Shaping a nanobody against holo-[acyl-carrier-protein] synthase

A single aspartate on a strand stands out in this site, which is otherwise rich in arginine and lysine, with hydrophobic residues among them. The target is holo-[acyl-carrier-protein] synthase from an unclassified Candidatus Omnitrophota bacterium, possibly just one domain, and the binder is a nanobody.

Target sequence: MKILQGIDLVKISRMEAAIKRGGKRFLERVFSKAERKYCSGKRMMFEHYAARFAAKEALIKATGIRLKKGQRLAEIEVRHEKTGKPFLSLTTAMRRAARLDARDRVELSIAHEREYAIANVVIVKPR

Starting binder: EVQLVESGGGVVQPGGSLRLSCVASRITSTLLMMAWYRQTPGNQRDWLATIMIFGNTNYADSVKGRFTVSRDNAKNTVYLQMNSLRPEDTALYYCRDDLYEYWGQGTLVTVSS

Modelled complex:
């Protein structure tokens, strides 16, 4: 059994600045359509954007992947279960890049507060 | 933590050019938003330029048209091309991961006749 872990802390005001400077192209490459719909519908939208970004970065730290030409952070998607619990959904290409197979468990936890968002990713590889 | 190392500083005459480099190592996160700053003695660090991972750039009015920021993502390197240098451009120049607020140690540019 092997355990991988990544954590990322994002200052919400800095994520707001990145979104404003990066514009539509930035948003579409970093956040999936579903993520943008979810976050933009929130009163405190930049907290939610920062949390999603922190989750993607935590996964990258846990797996050690580097984004290559043509790969987008939007391919690491934060989704929610019916209970409201967040989880990560990756495209097939991104799972392969991260060396994640069907037996691997990827667990996500997110918290945010007015100034910061934090995400933790734990990966359990059975063998 | 990411380590940022600037290079390319030196002494140049007014009207001259220099190209600064910032090499990132110990990368634990995407270098989403990178920036150049400069500082003269007794003053705060002044923002000069920002470059987003996908190429969008922004410049301070004081350097617009003379300085160009660029990046090579394959080499994890950000560049600042400085043209038409003036004595008032003399400063310690810093690279910064502007999202996570990590600074390099700086490289000195001196513009003098």
């Amino acid at each position: 059994m092997k355990i991988l872990q990544g954590i990322d802390l994002v200052k919400i005001s800095r994520m707001e600045a990145a979104i404003k400077r990066g514009g539509k192209r930035f948003l579409e490459r970093v956040f999936s359509k579903a993520e943008r719909k979810y976050c933009s519908g929130k009163r405190m939208m930049f907290e939610h954007y920062a949390a999603r970004f922190a989750a993607k970065e935590a996964l990258i730290k846990a797996t050690g992947i580097r984004l290559k030409k043509g790969q987008r952070l939007a391919e690491i998607e934060v989704r929610h279960e019916k209970t409201g619990k967040p989880f990560l959904s990756l495209t097939t290409a991104m799972r392969r890049a991260a060396r994640l197979d069907a037996r691997d468990r990827v667990e996500l936890s997110i918290a945010h507060e007015r100034e910061y968002a934090i995400a933790n990713v734990v990966i359990v590889k059975p063998r | 933590e990411v380590q940022l190392v600037e290079s390319g500083g030196g002494v140049v005459q007014p009207g001259g050019s220099l190209r600064l480099s910032c090499v990132a190592s110990r990368i634990t996160s995407t270098l989403l938003m990178m920036a150049w700053y400069r500082q003269t003695p007794g003053n705060q660090r002044d923002w000069l330029a920002t470059i987003m991972i996908f190429g969008n750039t922004n410049y301070a009015d004081s350097v617009k048209g003379r300085f160009t920021v660029s990046r090579d993502n394959a080499k994890n390197t950000v560049y600042l091309q400085m043209n038409s240098l003036r004595p008032e451009d003399t400063a310690l120049y810093y690279c910064r991961d502007d999202l996570y607020e990590y600074w390099g140690q700086g490289t000195l540019v001196t513009v003098s006749s």

All structures and binding changes here come from a computer model, not from measurement. Numbering is sequential along each chain rather than by an antibody scheme. Each round makes substitutions in the binder and compares the variant with the parent, the best design so far.

1. Problem: Should S29D with R96W bind worse than the parent? Solution: No, it is predicted to bind about the same. In CDR3, W96 trades a close like-charge approach to target R14 for packing on target K69. In CDR1, position 29 goes from grazing target E57 and K61 to grazing R21 and G22. The pose is different, so the tie says little about either substitution. The parent stays.

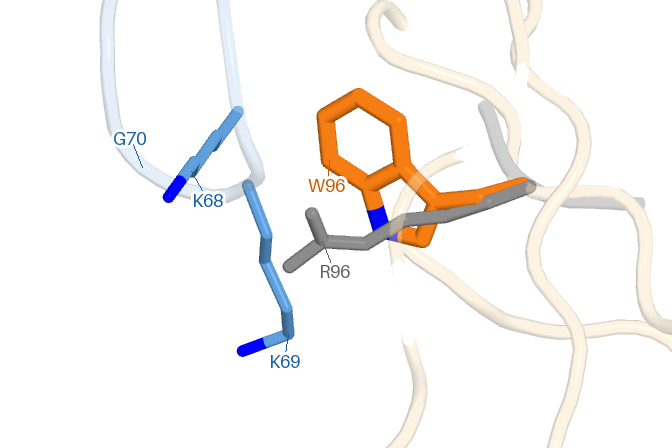
R96W near target K68, K69 and G70, with the old binder laid onto the new pose (old side chain gray, new orange, target blue). Each close-up shows one of several predicted models, with close polar atoms joined by dashes; some don't hold up in repeat predictions, and the text doesn't count them.

2. Problem: Does I27D with D98Q compromise binding? Solution: Yes, predicted binding is severely compromised. The parent's I27 only brushes target R66, whereas its D98 makes a salt bridge and a backbone hydrogen bond with target R14. Neutral glutamine cannot keep the bridge, which may matter, but the variant has no reliable pose to inspect. Both are dropped.

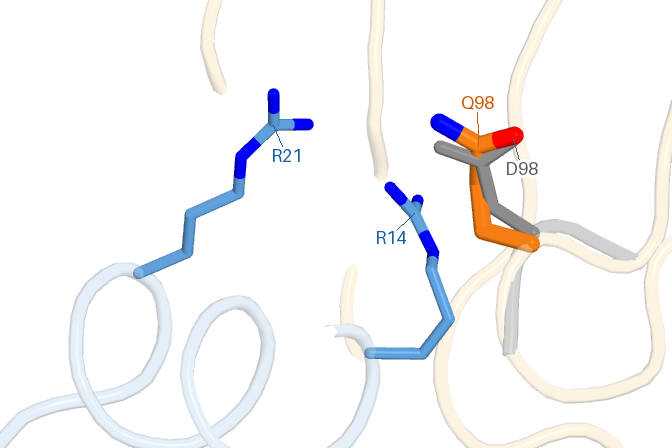
D98Q near target R14 and R21, with the variant laid onto the parent's pose.

3. Problem: Does N56Y with Y100W hurt or help? Solution: It hurts the prediction badly. In the parent, N56 of CDR2 hydrogen-bonds to the backbone of target G22, and Y100 of CDR3 packs on and hydrogen-bonds to target D8. Larger rings might disturb either contact, but no dependable pose emerges. The parent stays.

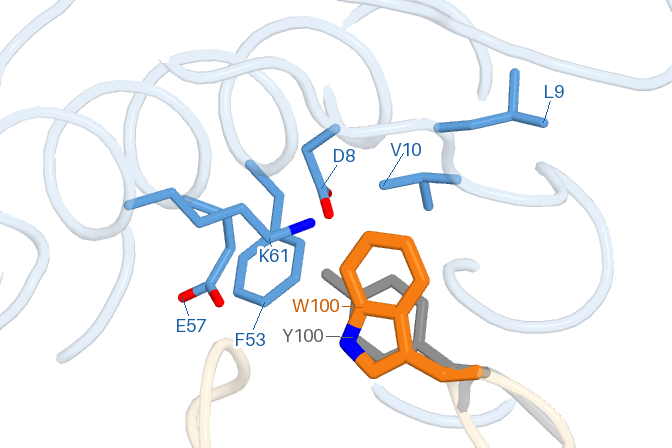
Y100W near target D8, F53 and E57, with the variant laid onto the parent's pose.

4. Problem: Should F54Y with Y100H bind worse than the parent? Solution: No, it is predicted to bind better. In CDR2, Y54 keeps the packing on target R29 and adds a hydrogen bond to the backbone of target L73, which phenylalanine's side chain cannot make. H100 keeps both kinds of contact with target D8 and also packs on target F53. Either substitution could be responsible, and both enter the new parent.

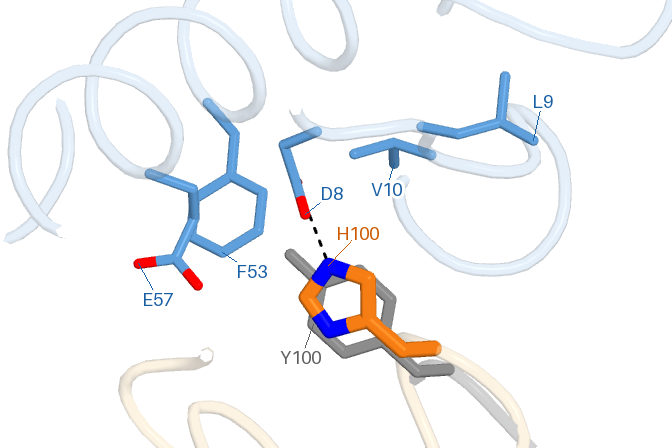
Y100H near target D8, F53 and E57.

5. Problem: Does M33F with D98E compromise binding? Solution: Yes, the model has it binding far worse. In CDR1, F33 extends methionine's packing on target A18 to R21, while binder W47 loses R21. E98 keeps the salt bridge to target R14 but loses the backbone hydrogen bond, hinting that charge alone may not suffice there. Neither is kept.

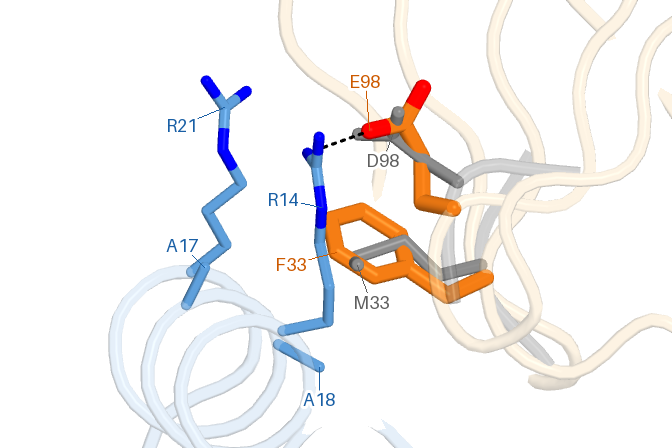
M33F and D98E near target R14, A18 and R21.

6. Problem: Does M33S with Y54F hurt or help? Solution: It hurts, by a large predicted margin. Short S33 gives up target A18 and finds no lasting contact. F54 packs on target R29 and R72 but loses the hydrogen bond to the L73 backbone. Both losses plausibly contribute, and the parent stays.

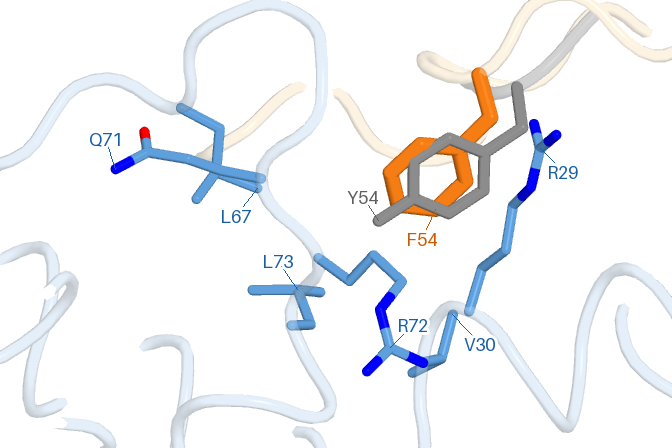
Y54F near target R29, R72 and L73.

7. Problem: Should T28E with E101W bind worse than the parent? Solution: Yes, it is expected to bind worse. In CDR1, T28 packs on target K61, while E28 merely skims E57 and K61. In CDR3, W101 still packs on target R14 but forfeits the packing and salt bridge with K11, a likely cost on so basic a surface. Both are dropped.

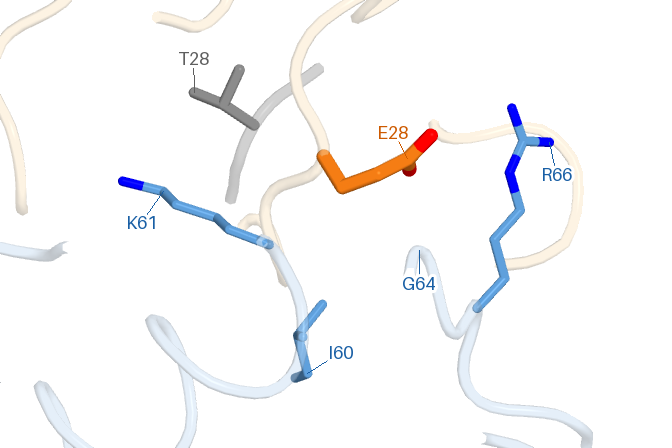
T28E near target I60, K61 and G64.

8. Problem: Does Y54H with N58L compromise binding? Solution: Yes, computed binding falls sharply. H54 packs on target R25, F26 and R29 but lacks tyrosine's hydrogen bond to the L73 backbone, perhaps because it is too short. In CDR2, L58 packs on target R21 as asparagine does. Binder N56 also loses its bond to target G22. The parent stays.

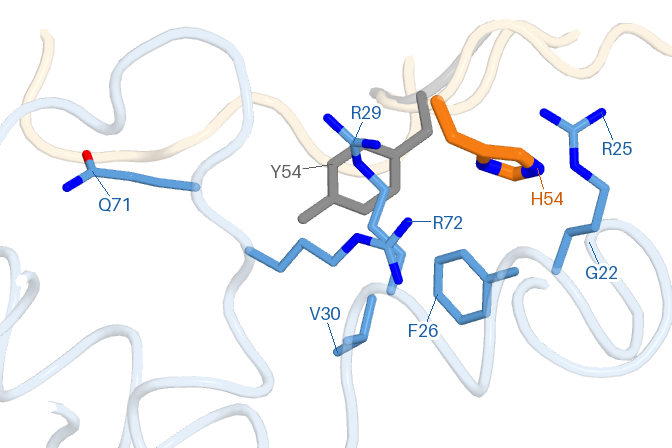
Y54H near target R25, F26 and R29.

9. Problem: Does L32A with N58F hurt or help? Solution: It helps predicted binding. In CDR1, A32 keeps target F53 but releases F26, and binder I53 now packs on target F26 and L73, possibly using the freed space. F58 still packs on target R21, offering a flat ring that suits arginine. Their shares cannot be separated, and both are carried forward.

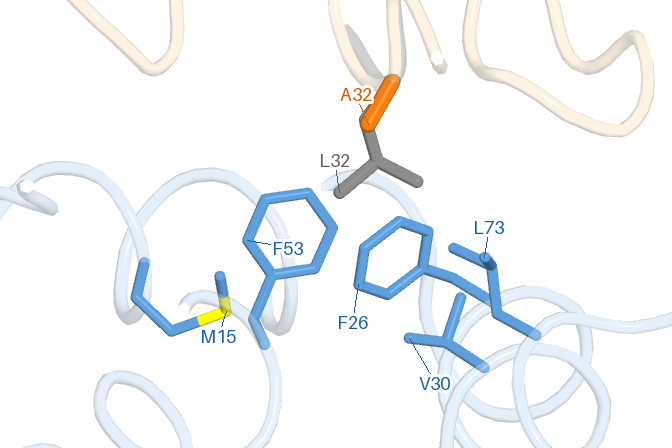
L32A near target F26, F53 and L73.

10. Problem: Should D98Y with H100K bind worse than the parent? Solution: Yes, far worse by prediction. Y98 swaps the salt bridge and backbone hydrogen bond with target R14 for packing on R14, A17 and A18. K100 gains a salt bridge to target D8 and contacts with L9 and R14, but loses histidine's packing on D8 and E57. The gains apparently fail to offset the losses, and neither is kept.

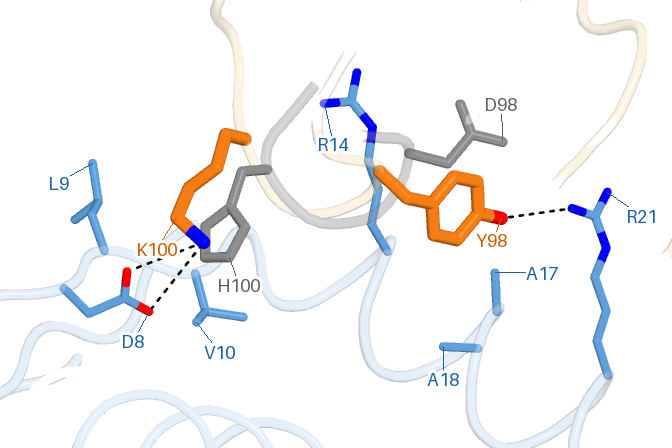
H100K and D98Y near target D8, L9, R14 and A18.

11. Problem: Does I27V with T50D compromise binding? Solution: Yes, modelled binding is much weaker. V27 loses a faint touch on target K61. In CDR2, D50 replaces threonine's hydrogen bond and packing on target R21 with a salt bridge. That looks attractive, but binder I53 loses target F26 and L73, and this hydrophobic packing may matter more. The parent stays.

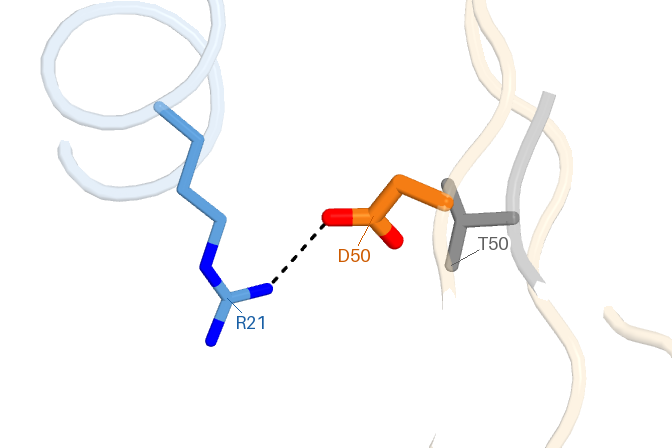
T50D near target R21.

12. Problem: Does S29D with H100K hurt or help? Solution: It hurts predicted binding greatly. S29 hardly meets target E57, whereas D29 forms a salt bridge with target K61 but lies close to acidic D8 and E57, which probably repel it. K100 again pairs with target D8 at the expense of histidine's packing. The pose shifts, and binder M52 loses target A18 and R21. Both are dropped.

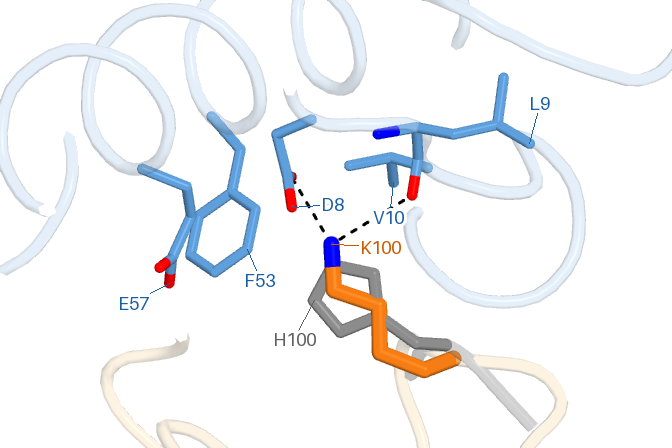
H100K near target D8, L9 and E57.

13. Problem: Should M33W with F58Y bind worse than the parent? Solution: No, it is expected to bind better. Where methionine reaches only target A18, W33 spreads across R14, A17, A18 and R21, whose small alanines likely leave room for a broad ring. Y58 keeps packing on target R21 and adds a hydrogen bond to its backbone, although binder T50 loses R21. Credit belongs to the pair, and both join the parent.

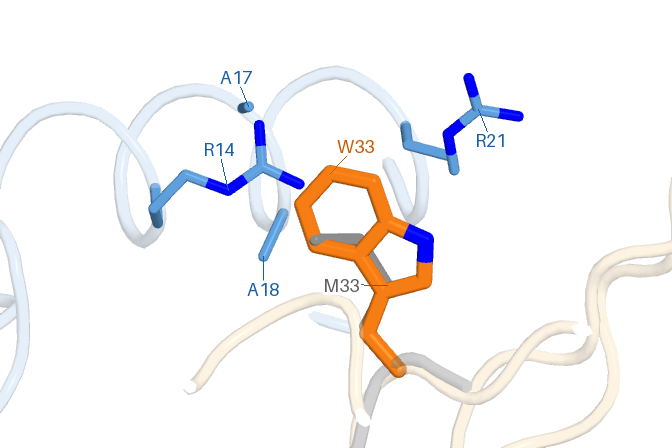
M33W near target R14, A17, A18 and R21.

14. Problem: Does T30I with Y54K compromise binding? Solution: Yes, the predicted loss is large. The parent's T30, in CDR1, hydrogen-bonds to target E57 through backbone and side chain and packs on E57, I60 and L73. Its Y54 packs on target R25, R29 and V30 and hydrogen-bonds to R25 and L73. Isoleucine lacks the hydroxyl and lysine brings positive charge toward arginines, but without a trustworthy pose these remain guesses. Neither is kept.

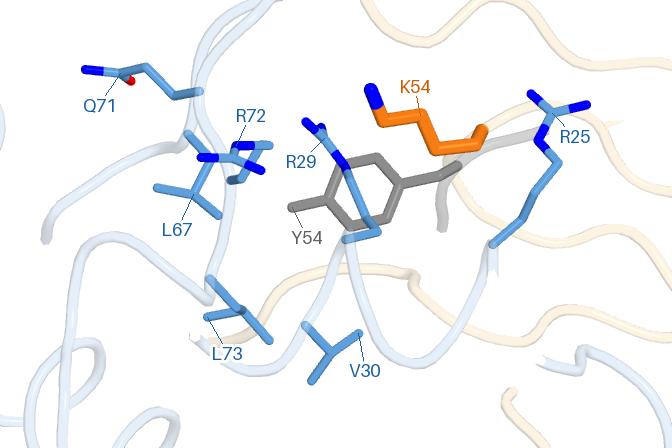
Y54K near target R25, R29, V30 and L73.

15. Problem: Does A32W with Y54M hurt or help? Solution: It hurts heavily in the model. A32 sits against target F53, where tryptophan may not fit, and methionine lacks the ring and hydroxyl that Y54 presents to target R29 and L73. No convincing pose is found to distinguish these explanations. The parent stays.

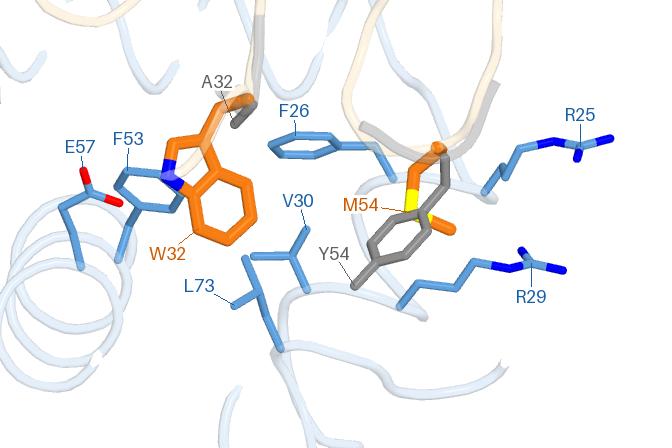
Y54M and A32W near target R29, F53 and L73, with the variant laid onto the parent's pose.

16. Problem: Should Y58L with L99Q bind worse than the parent? Solution: Yes, it is predicted to bind far worse. Leucine cannot make Y58's hydrogen bond to the target R21 backbone. In CDR3, L99 packs on target R14, M15 and F53, a largely greasy spot that probably suits glutamine poorly. The variant's pose is too uncertain to confirm this, and both are dropped.

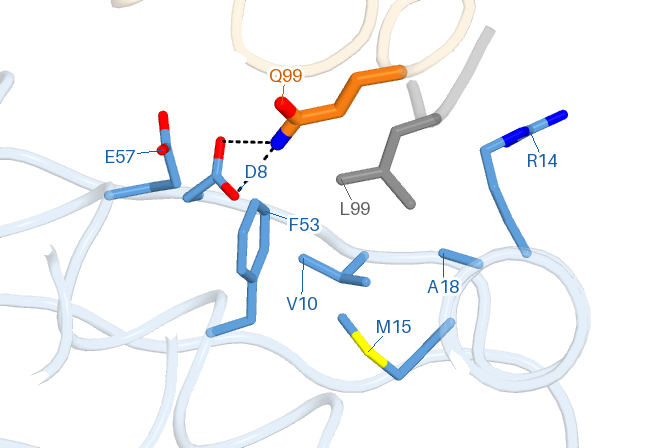
L99Q near target R14, M15 and F53.

17. Problem: Does M52G with H100L compromise binding? Solution: Yes, computed binding drops steeply. Glycine removes a CDR2 side chain that packs on target A18, R21, G22 and F26, while leucine cannot supply H100's hydrogen bond to target D8. Either could be costly, and the model settles on no firm pose. The parent stays.

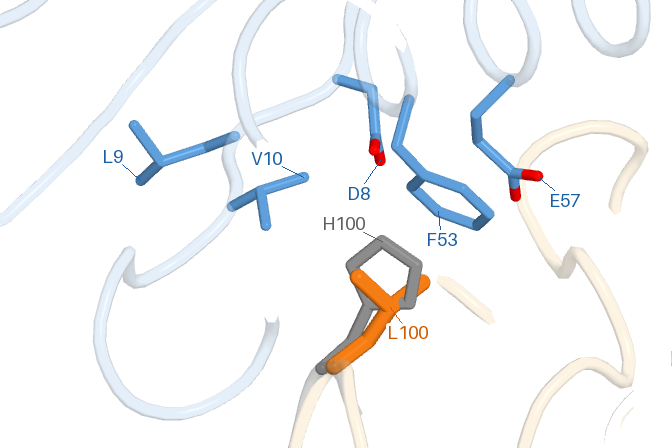
H100L near target D8, F53 and E57, with the variant laid onto the parent's pose.

18. Problem: Does I27Y with S29G hurt or help? Solution: It hurts predicted binding. Position 27 moves its packing from target K61 to G64, and G29 loses the hydrogen bond that serine makes to target E57 in this parent. Binder T28 also leaves target I60 and G64, suggesting a looser CDR1. Neither is kept.

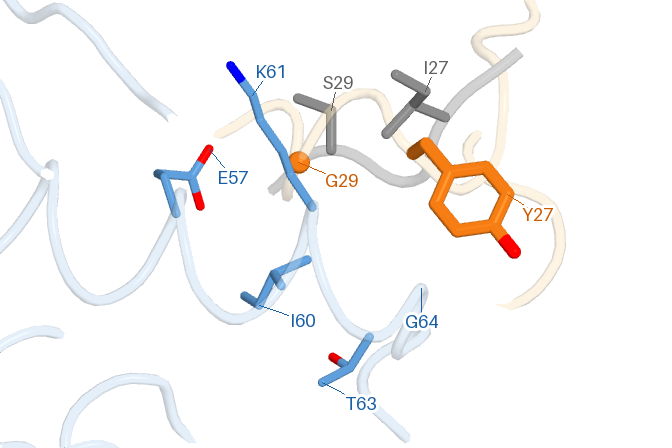
S29G and I27Y near target E57, K61 and G64.

19. Problem: Should N56E with D98G bind worse than the parent? Solution: Yes, it is expected to bind far worse. E56 turns a glancing contact into packing and a salt bridge with target R25, but G98 loses the backbone hydrogen bond to target R14. Binder I27 also loses target K61, and T28 loses I60 and G64. These losses seem to outweigh the new bridge, and the parent stays.

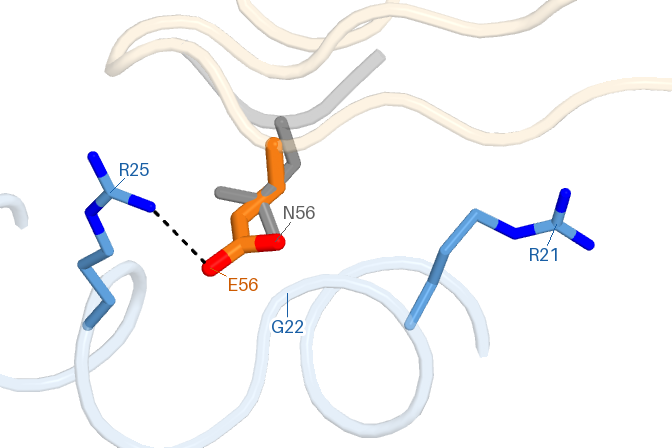
N56E near target R21, G22 and R25.

The best design is the one from round 13, carrying L32A, M33W, F54Y, N58Y and Y100H. It is predicted to bind far better than the starting binder, with a confidently modelled interface.

Final binder: EVQLVESGGGVVQPGGSLRLSCVASRITSTLAWMAWYRQTPGNQRDWLATIMIYGNTYYADSVKGRFTVSRDNAKNTVYLQMNSLRPEDTALYYCRDDLHEYWGQGTLVTVSS

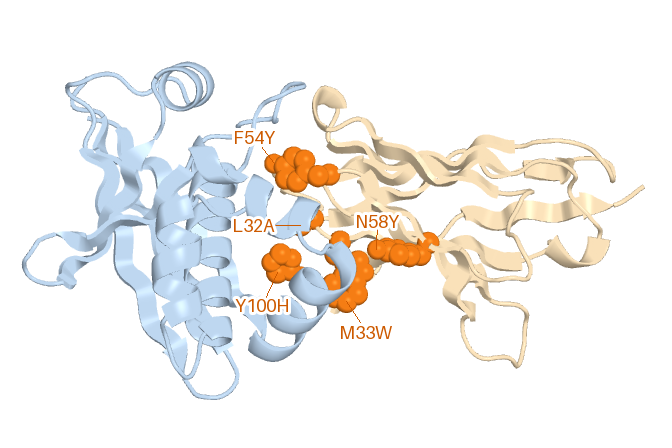
The final complex, with the target pale blue, the binder pale orange and side chains that differ from the start as orange spheres.

Because substitutions come in pairs, preferences at single positions are inferences. Along the target helix bearing R14 to R21, the predictions favor a broad tryptophan at binder position 33 and a tyrosine at 58 that both packs and hydrogen-bonds. Binder Y54 does the same double duty at target R29 and L73. The hydrophobic patch of target M15, F26 and F53 appears to suit binder M52, I53 and L99, with a small alanine at 32.

At target D8 and E57, the predictions favor hydrogen-bonding side chains: binder H100, T30 and S29. Near target R14 they favor keeping binder D98 and E101. They argue against bulk at 32, replacing tyrosine at 54, lysine at 100 and stripping side chains to glycine. Above all, they discourage adding charges just to pair with the target's, since variants with a new salt bridge at 29, 50, 56 or 100 lose other contacts and are predicted to bind far worse.